User: The target is a SLAP domain-containing protein from Gracilibacillus.

Target sequence: MQQLIFTEAWDRTISSQDRQRLETLFQQTKDTAHHDLSFTIVRIAVNHHNHLLVTVLIHNTSNQTIDLTCETIHLLSNKQFLSKLSITDPRLRLPTNTSMPWTFIFTDVTQPAEIDSSSMEMVTQA

Starting minibinder sequence: MTKREEFYKLLEEVLGPQAAAMWEYSERKGQLNDPELREKVVKAMAEKDPRAKEIFLEYLKEYDKQ

Co-folded model of the target and the binder:
Amino acid sequence: MQQLIFTEAWDRTISSQDRQRLETLFQQTKDTAHHDLSFTIVRIAVNHHNHLLVTVLIHNTSNQTIDLTCETIHLLSNKQFLSKLSITDPRLRLPTNTSMPWTFIFTDVTQPAEIDSSSMEMVTQA
Amino acid sequence: MTKREEFYKLLEEVLGPQAAAMWEYSERKGQLNDPELREKVVKAMAEKDPRAKEIFLEYLKEYDKQ
């Protein structure tokens, strides 16, 4: 059975409203993945450094642990490459049948305030 | 350096970039009028740096003026 987990940083800082929103989105999206590893875009924002923040639910629907620290994620907008990020955070190790929220920070997107989240996709391969 | 910048610098330093991103999203959505959330976060910051309470309160004075 798929489960939703939060890292300590998320648990200590998430509002009850945001937790409920993520739980709802998790229930709506946990069974829609066509691949063992998938990403549901939750929201985007621009931080005070003018970096693009992309919050996702990461879904591991496989029977094995997936360690993302060896992966490169690609961010697409309208099916076109927008940015990529090599993952180094050791907390991005997902047990079998586990989903987890995470915010990826992309520092090389020009004019990030003009990006439309509705066209956005995140994948582990180009 | 503004009070907001000082707060975000400390928040990112002591609780990491994930926590800072989450807080900034809540700030932009006007969702920081939650006393439970405020207490939860300042307590977590103060465990790491005793100046957190003062920095947090100065930041919130500016936020609450909006």

Advisor: All the structures and binding outcomes discussed here come from computer prediction, not from measurement.

User: What does Y25A/D34N do to the starting design?

Advisor: Predicted affinity is lower. Before the change, binder Tyr25 on helix 2 hydrogen-bonds to target Arg21 and rests against Arg43, while the binder's loop residue Asp34 only grazes target Ser15. Afterwards the binder has no reliable placement. Losing the aromatic ring is the likelier cause, though the substitutions are not separated. The starting design remains the reference, the best so far, against which each step is made and judged.

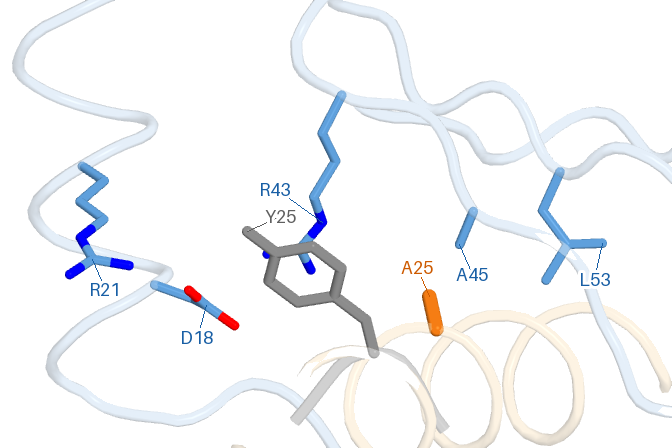
Y25A near target Arg21 and Arg43, with the old side chain in gray, the new one in orange and target residues in blue. These views use one predicted model apiece and draw its polar contacts as dashes; the text follows the consensus of the predictions, so the two can differ.

User: And E24I?

Advisor: Computed binding goes up, making this the new reference. Binder Glu24, on helix 2, lies against target Asn47 and hydrogen-bonds to His48. Isoleucine gives up that bonding, keeps Asn47 and adds Leu53, so a compact hydrophobic side chain seems to suit this patch of strand. Elsewhere on the binder, Ala21 also reaches target Leu53, and Glu12 picks up hydrogen bonds to target His48 and His49.

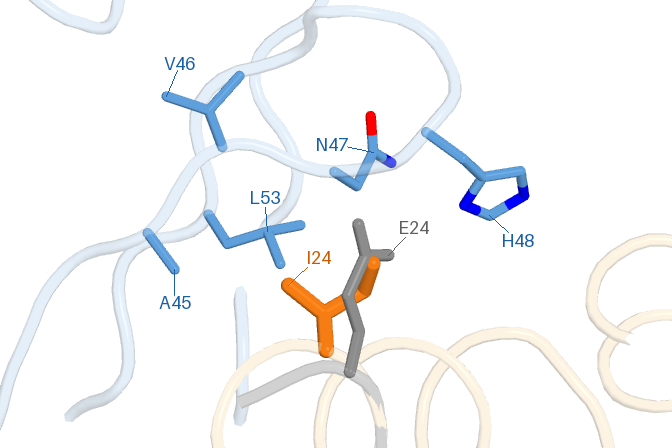
E24I beside target Asn47, His48 and Leu53.

User: How does A44D fare?

Advisor: It ranks far lower. Binder Ala44, on helix 3, only brushes target Arg12. An aspartate might be expected to pair with that arginine, yet no dependable complex emerges. There may be too little room for a larger side chain, and aspartate is also a poor helix former.

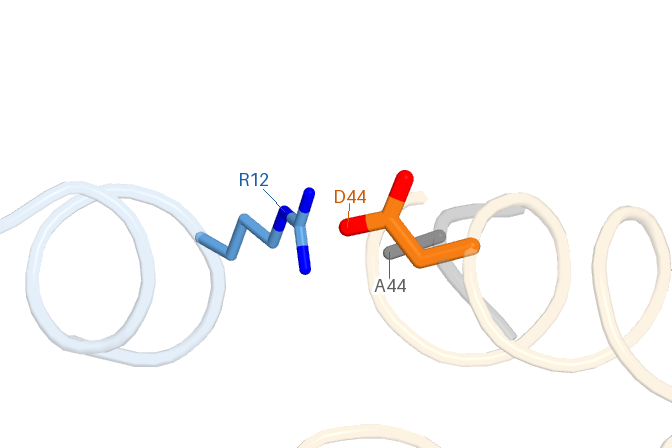
A44D next to target Arg12.

User: What about Y8N/Q18M/R28V?

Advisor: Predicted affinity is much lower, and the binder's position becomes uncertain. In the reference, binder Tyr8 on helix 1 leans on target His48, and binder Arg28 on Ala45. Binder Gln18, on helix 2, hydrogen-bonds to target Trp10 and the Thr103 backbone while nestling against Trp102 and Thr103. Methionine cannot reproduce that bonding, but any of the substitutions could contribute.

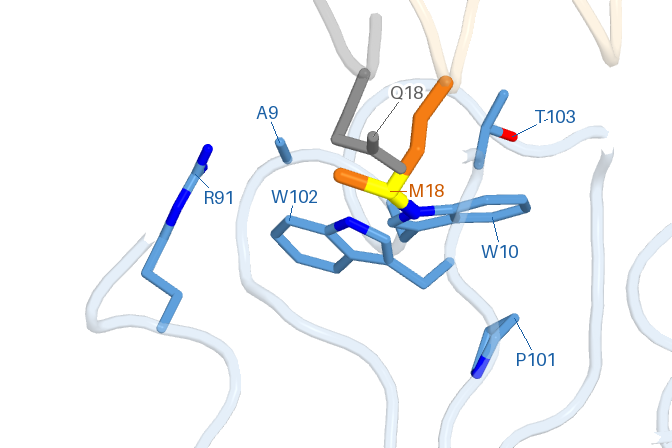
Q18M among target Trp10, Trp102 and Thr103.

User: What happens with Y25Q/L37V?

Advisor: Computed binding goes down sharply, leaving no trustworthy arrangement of the chains. Glutamine lacks the flat ring that binder Tyr25 lays against target Arg43. Valine is shorter and less suited to a helix than binder Leu37, which touches target Ser15 from helix 3. Either change could loosen the fit.

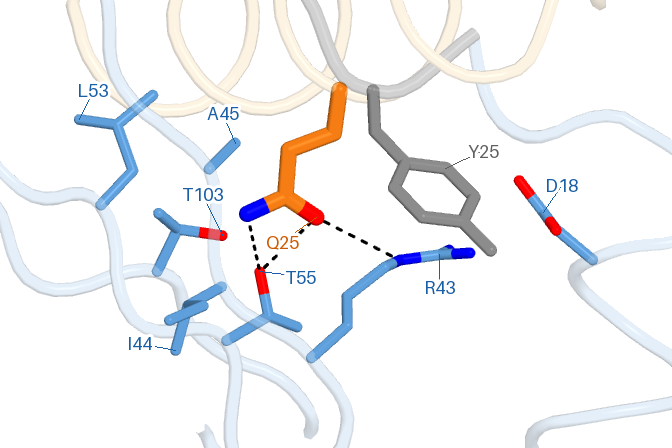
Y25Q with target Arg43 and its neighbors.

User: And if the substitutions are E12Y/Q18H?

Advisor: The design ranks far lower and cannot be placed with confidence. Binder Glu12 bonds to target His48 and His49 in the reference, and tyrosine removes its charge. Histidine at binder position 18 can form hydrogen bonds, but its rigid ring may not reach both target Trp10 and the Thr103 backbone as glutamine does.

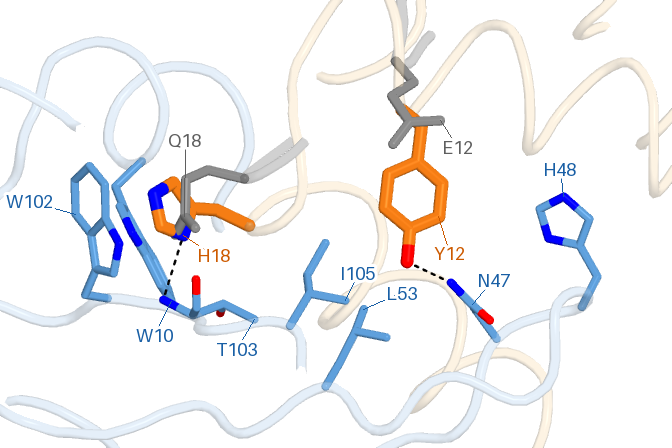
Q18H and E12Y, with target Trp10, His48, Trp102 and Thr103.

User: What does E12R/V41G give?

Advisor: A much lower predicted affinity, again without a settled complex. Arginine reverses the binder's charge beside target His48 and His49. Glycine removes the side chain that binder Val41 sets against target Thr13, and it may weaken helix 3. Their effects cannot be told apart here.

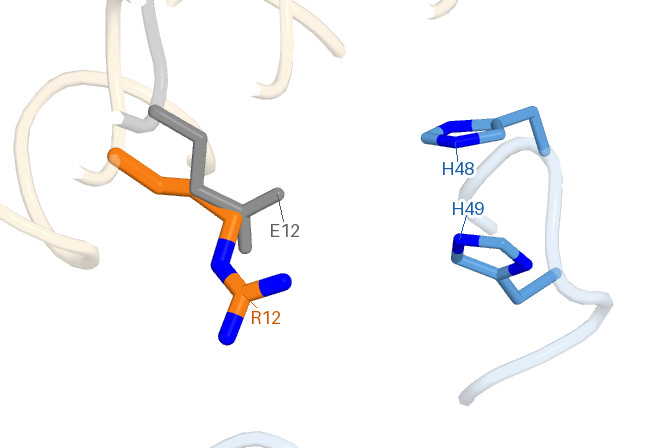
E12R near target His48 and His49.

User: How about Q18Y/L37Y?

Advisor: Computed binding goes down a long way. Binder Tyr18 lies against target Ala9 and Trp10 and bonds to the Ala9 backbone, abandoning glutamine's hold on Trp102 and Thr103. Binder Tyr37 keeps target Ser15 and adds Ile14. Other contacts rearrange, with binder Glu12 trading the target histidines for Asn47, which suggests that the bulky rings shift the binder.

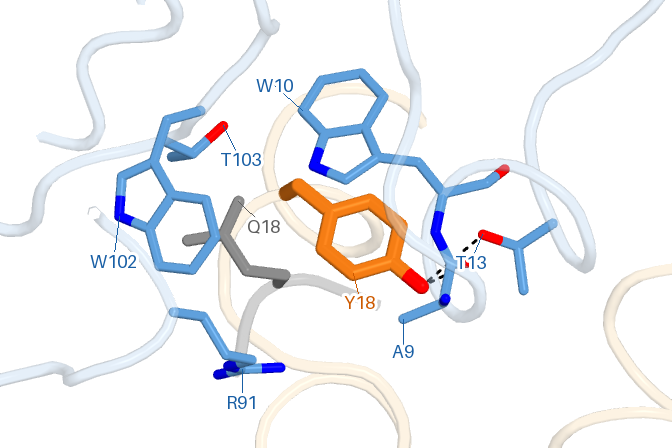
Q18Y beside target Ala9, Trp10, Trp102 and Thr103.

User: What is the result of E12T/L37Y/E47S?

Advisor: It ranks lower. Binder Thr12 has no lasting contact with the target histidines, and the salt bridge from binder Glu47 to target Arg12 becomes a plain hydrogen bond from serine. Binder Tyr37 touches target Thr13 and Ser15, while binder Val41 loses Thr13 and binder Ile24 loses Asn47. New helix 1 contacts with target Asn47 and His48 apparently do not compensate.

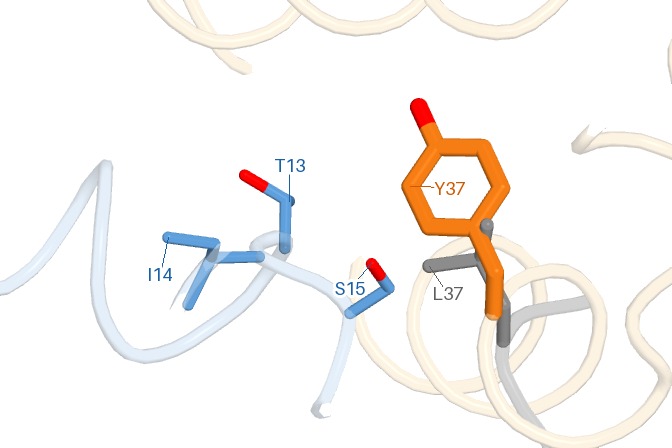
L37Y near target Thr13, Ile14 and Ser15.

User: And Q18E/A19S?

Advisor: Predicted affinity is far lower, with no clear binding position. Glutamate has glutamine's shape but cannot donate a hydrogen bond to a backbone carbonyl, which may matter at target Thr103. Serine makes the binder more polar where Ala19 meets target Thr13, so it could share the responsibility.

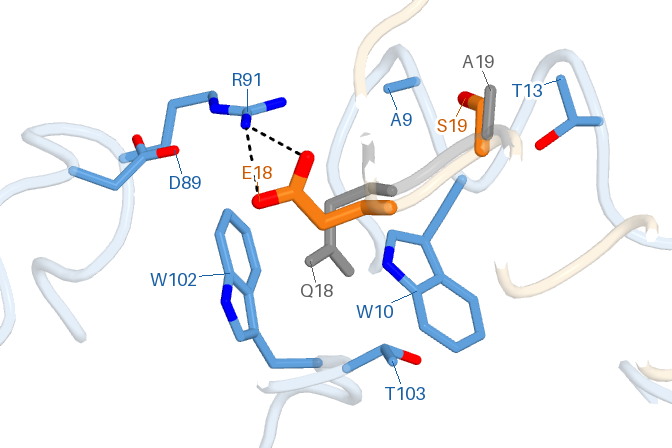
Q18E and A19S near target Trp10, Thr13 and Thr103.

User: What comes of M22W/I24M?

Advisor: This pair ranks much lower. Binder Met22, on helix 2, touches target Trp10, Thr13 and Ile14. Tryptophan loses Thr13 but spreads to Asp18, Arg43 and Thr55, hydrogen-bonding to Asp18. Binder Met24 loses target Leu53, and helix 1 lets go of target His48 and His49. The large ring may displace the binder despite its wider reach.

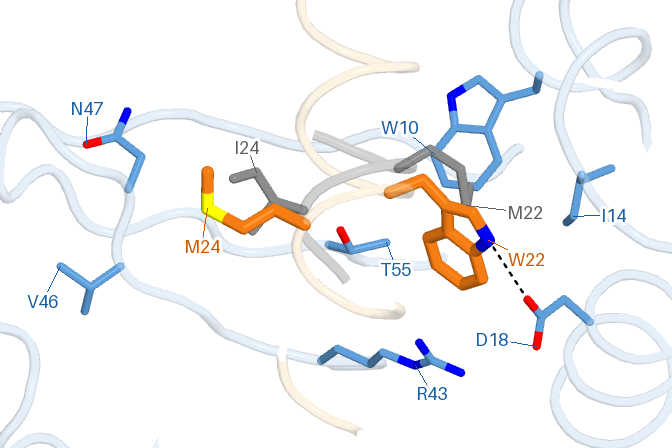
M22W and I24M with target Trp10, Asp18, Arg43 and Asn47.

User: What about I24Y/L37F?

Advisor: Computed binding goes down steeply. Binder Tyr24 retains target Asn47 and Leu53, adds Val46 and bonds to His48, while binder Phe37 stays by target Ser15. Binder Glu12 loses the histidines and binder Ala21 loses Leu53, though binder Gln31 gains hydrogen bonds. The contacts do not clearly explain so large a drop.

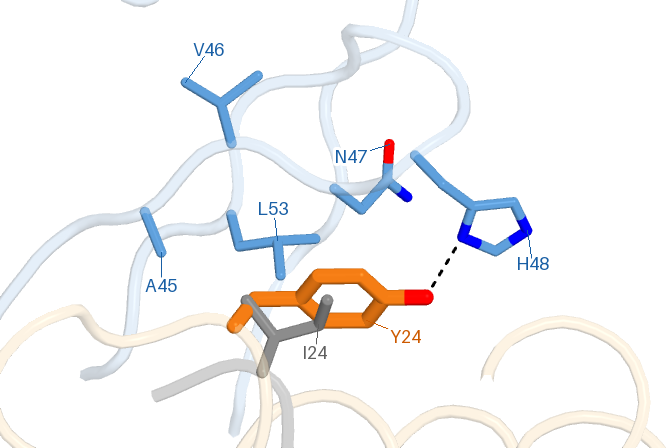
I24Y among target Val46, Asn47, His48 and Leu53.

User: How does A20L/M22N compare?

Advisor: Predicted affinity is higher, and this becomes the reference. Binder Asn22 stays against target Trp10 and forms hydrogen bonds to Thr13 and Arg43, which methionine did not. Binder Leu20, like the alanine before it, only skims target His48. That points to the small polar asparagine, though it is not tested alone.

Binder Arg28 also bonds to the target's Val46 backbone, binder Glu36 bonds to Ser16, and binder Leu37 reaches Ile14. Binder Glu12 loses its histidine bonds even as the design improves, so those appear dispensable.

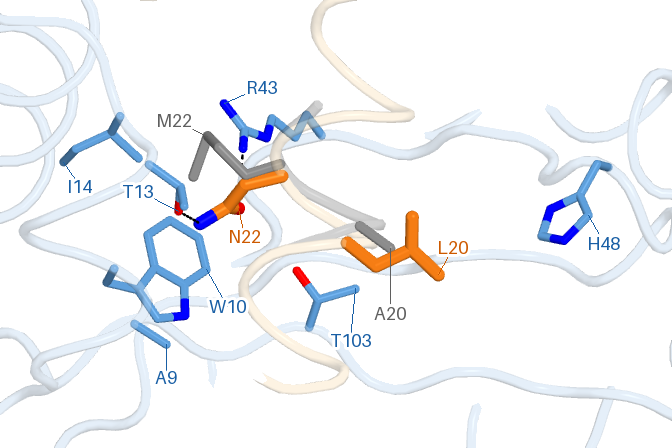
M22N and A20L with target Trp10, Thr13, Arg43 and His48.

User: What does A21I/R28L/E47A do?

Advisor: It ranks lower. Binder Ile21 keeps target Thr103 and adds Ile105, but binder Leu28 swaps the Val46 backbone bond for contact with target Asn47, and binder Ala47 cannot form the salt bridge to target Arg12. Binder Asn22 also loses its bond to target Arg43. The added hydrophobic contact and a new salt bridge from binder Lys48 to target Glu8 seem not to repay these losses.

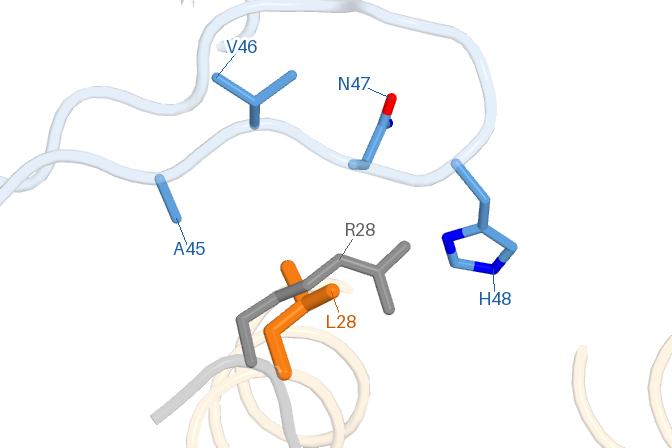
R28L beside target Val46 and Asn47.

User: And Y25W on its own?

Advisor: Computed binding goes down. Binder Trp25 rests against target Arg43 as tyrosine does, and binder Glu36 loses its bond to target Ser16. That modest change explains little, but being aromatic is evidently not enough here. Tyrosine's size or hydroxyl may matter too.

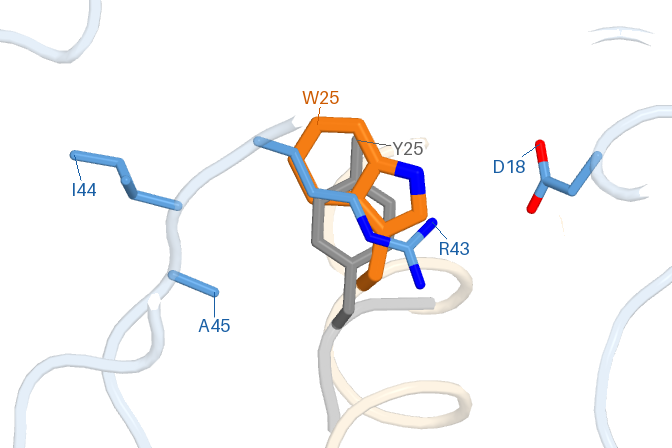
Y25W next to target Arg43.

User: What happens with Y8L/K9N/R28Q?

Advisor: The design ranks higher and takes over as the reference. On helix 1, binder Leu8 keeps tyrosine's contact with target His48, and binder Asn9 adds a hydrogen bond to it where lysine had no stable partner. Binder Gln28 gives up the Val46 backbone bond and only lightly meets target Ile44 and Ala45.

Meanwhile binder Leu20 settles against target His48, binder Glu12 regains His49, and binder Asn22 touches Ile14. A closer fit around the histidine loop is a plausible reason, though no single substitution can be credited.

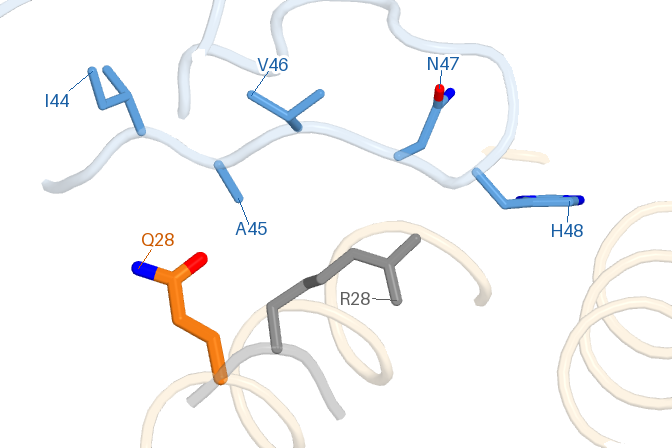
R28Q near target Ile44, Ala45 and Val46.

User: What about K29S/K43E?

Advisor: Predicted affinity is essentially unchanged, so the reference stays. Neither binder position holds a contact with the target before or after, which probably explains the tolerance. A new bond from binder Gln31 to target Ser15 brings no evident benefit.

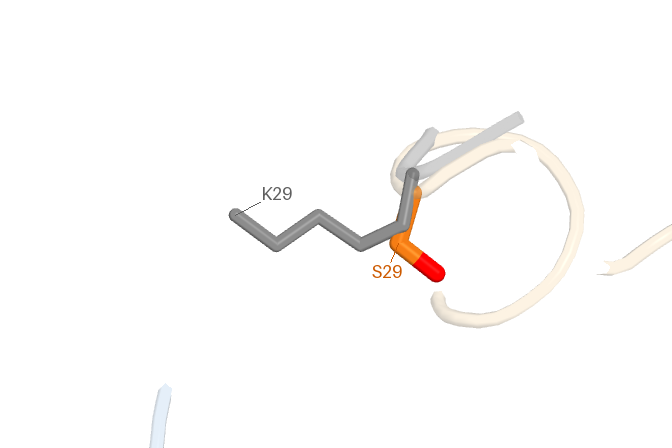
K29S, with no target residue close enough to show.

User: And Q31R?

Advisor: It ranks about level with the reference and is not kept. Binder Gln31, in a loop, sits at the fringe of target Gln17 and Arg21. Arginine forms a salt bridge with target Asp18 but also approaches the positive Arg21, so attraction and repulsion may cancel.

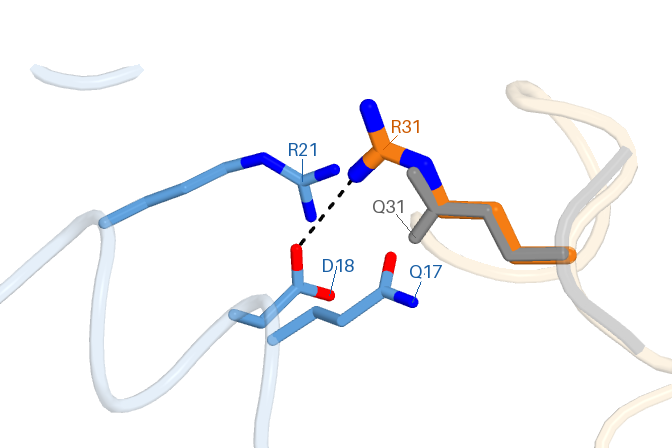
Q31R near target Gln17, Asp18 and Arg21.

User: How does L20E/A44M turn out?

Advisor: Computed binding goes down heavily. Binder Glu20 replaces leucine's packing against target His48 with a hydrogen bond. Binder Met44 presses on target Arg12, and its helix 3 neighbors lose contacts: Leu37 with target Ile14, Lys40 with the Asp11 backbone, and Val41 with Thr13. Together with A44D, this suggests that position 44 has little spare room, although Glu20 may contribute.

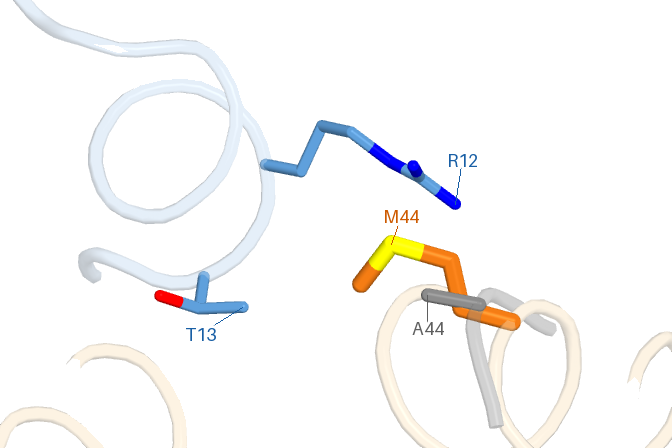
A44M beside target Arg12 and Thr13.

User: Which design is best overall?

Advisor: The one carrying Y8L/K9N/A20L/M22N/E24I/R28Q. It ranks far higher than the start, and its interface is predicted with confidence.

Final sequence: MTKREEFLNLLEEVLGPQALANWIYSEQKGQLNDPELREKVVKAMAEKDPRAKEIFLEYLKEYDKQ

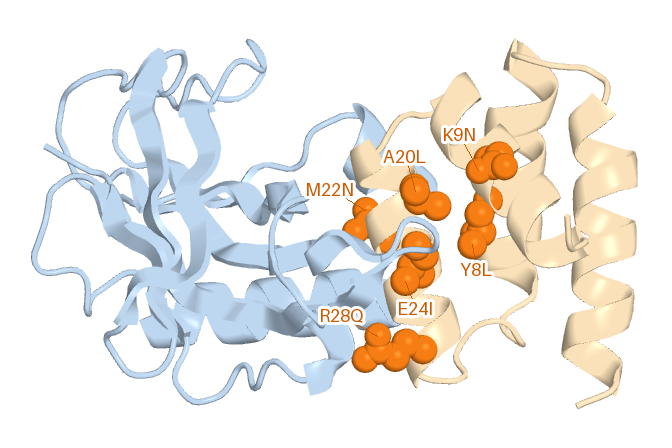
The final complex, with the target in pale blue, the binder in pale orange and the side chains that differ from the start as orange spheres.

User: So what does this target want from a binder?

Advisor: The predictions favor a central helix 2 with precisely sized side chains. Binder Gln18 supplies an amide for target Trp10 and the Thr103 backbone, and every design replacing it ranks far lower, although each carries other substitutions. Binder Asn22 offers a small polar group to target Thr13 and Arg43, binder Ile24 a compact hydrophobic one to Asn47 and Leu53, and binder Tyr25 a ring to Arg43.

On one flank, the favored design surrounds target His48 with binder Leu8, Asn9 and Leu20, while binder Glu12 bonds to His49. On the other, helix 3 follows target residues 11 to 15, with aliphatic Leu37 and Val41, Lys40 bonding to the target backbone, a small Ala44, and acidic Glu47 paired with target Arg12.

The predictions argue against enlarging binder position 44 or replacing Tyr25 and, less directly, against bulky rings at 18, 22, 24 and 37 or losing the charge at 47. Positions 29, 31 and 43 tolerate the changes tried. Extra contacts from a larger side chain often come with losses elsewhere, so fit appears to matter more than bulk.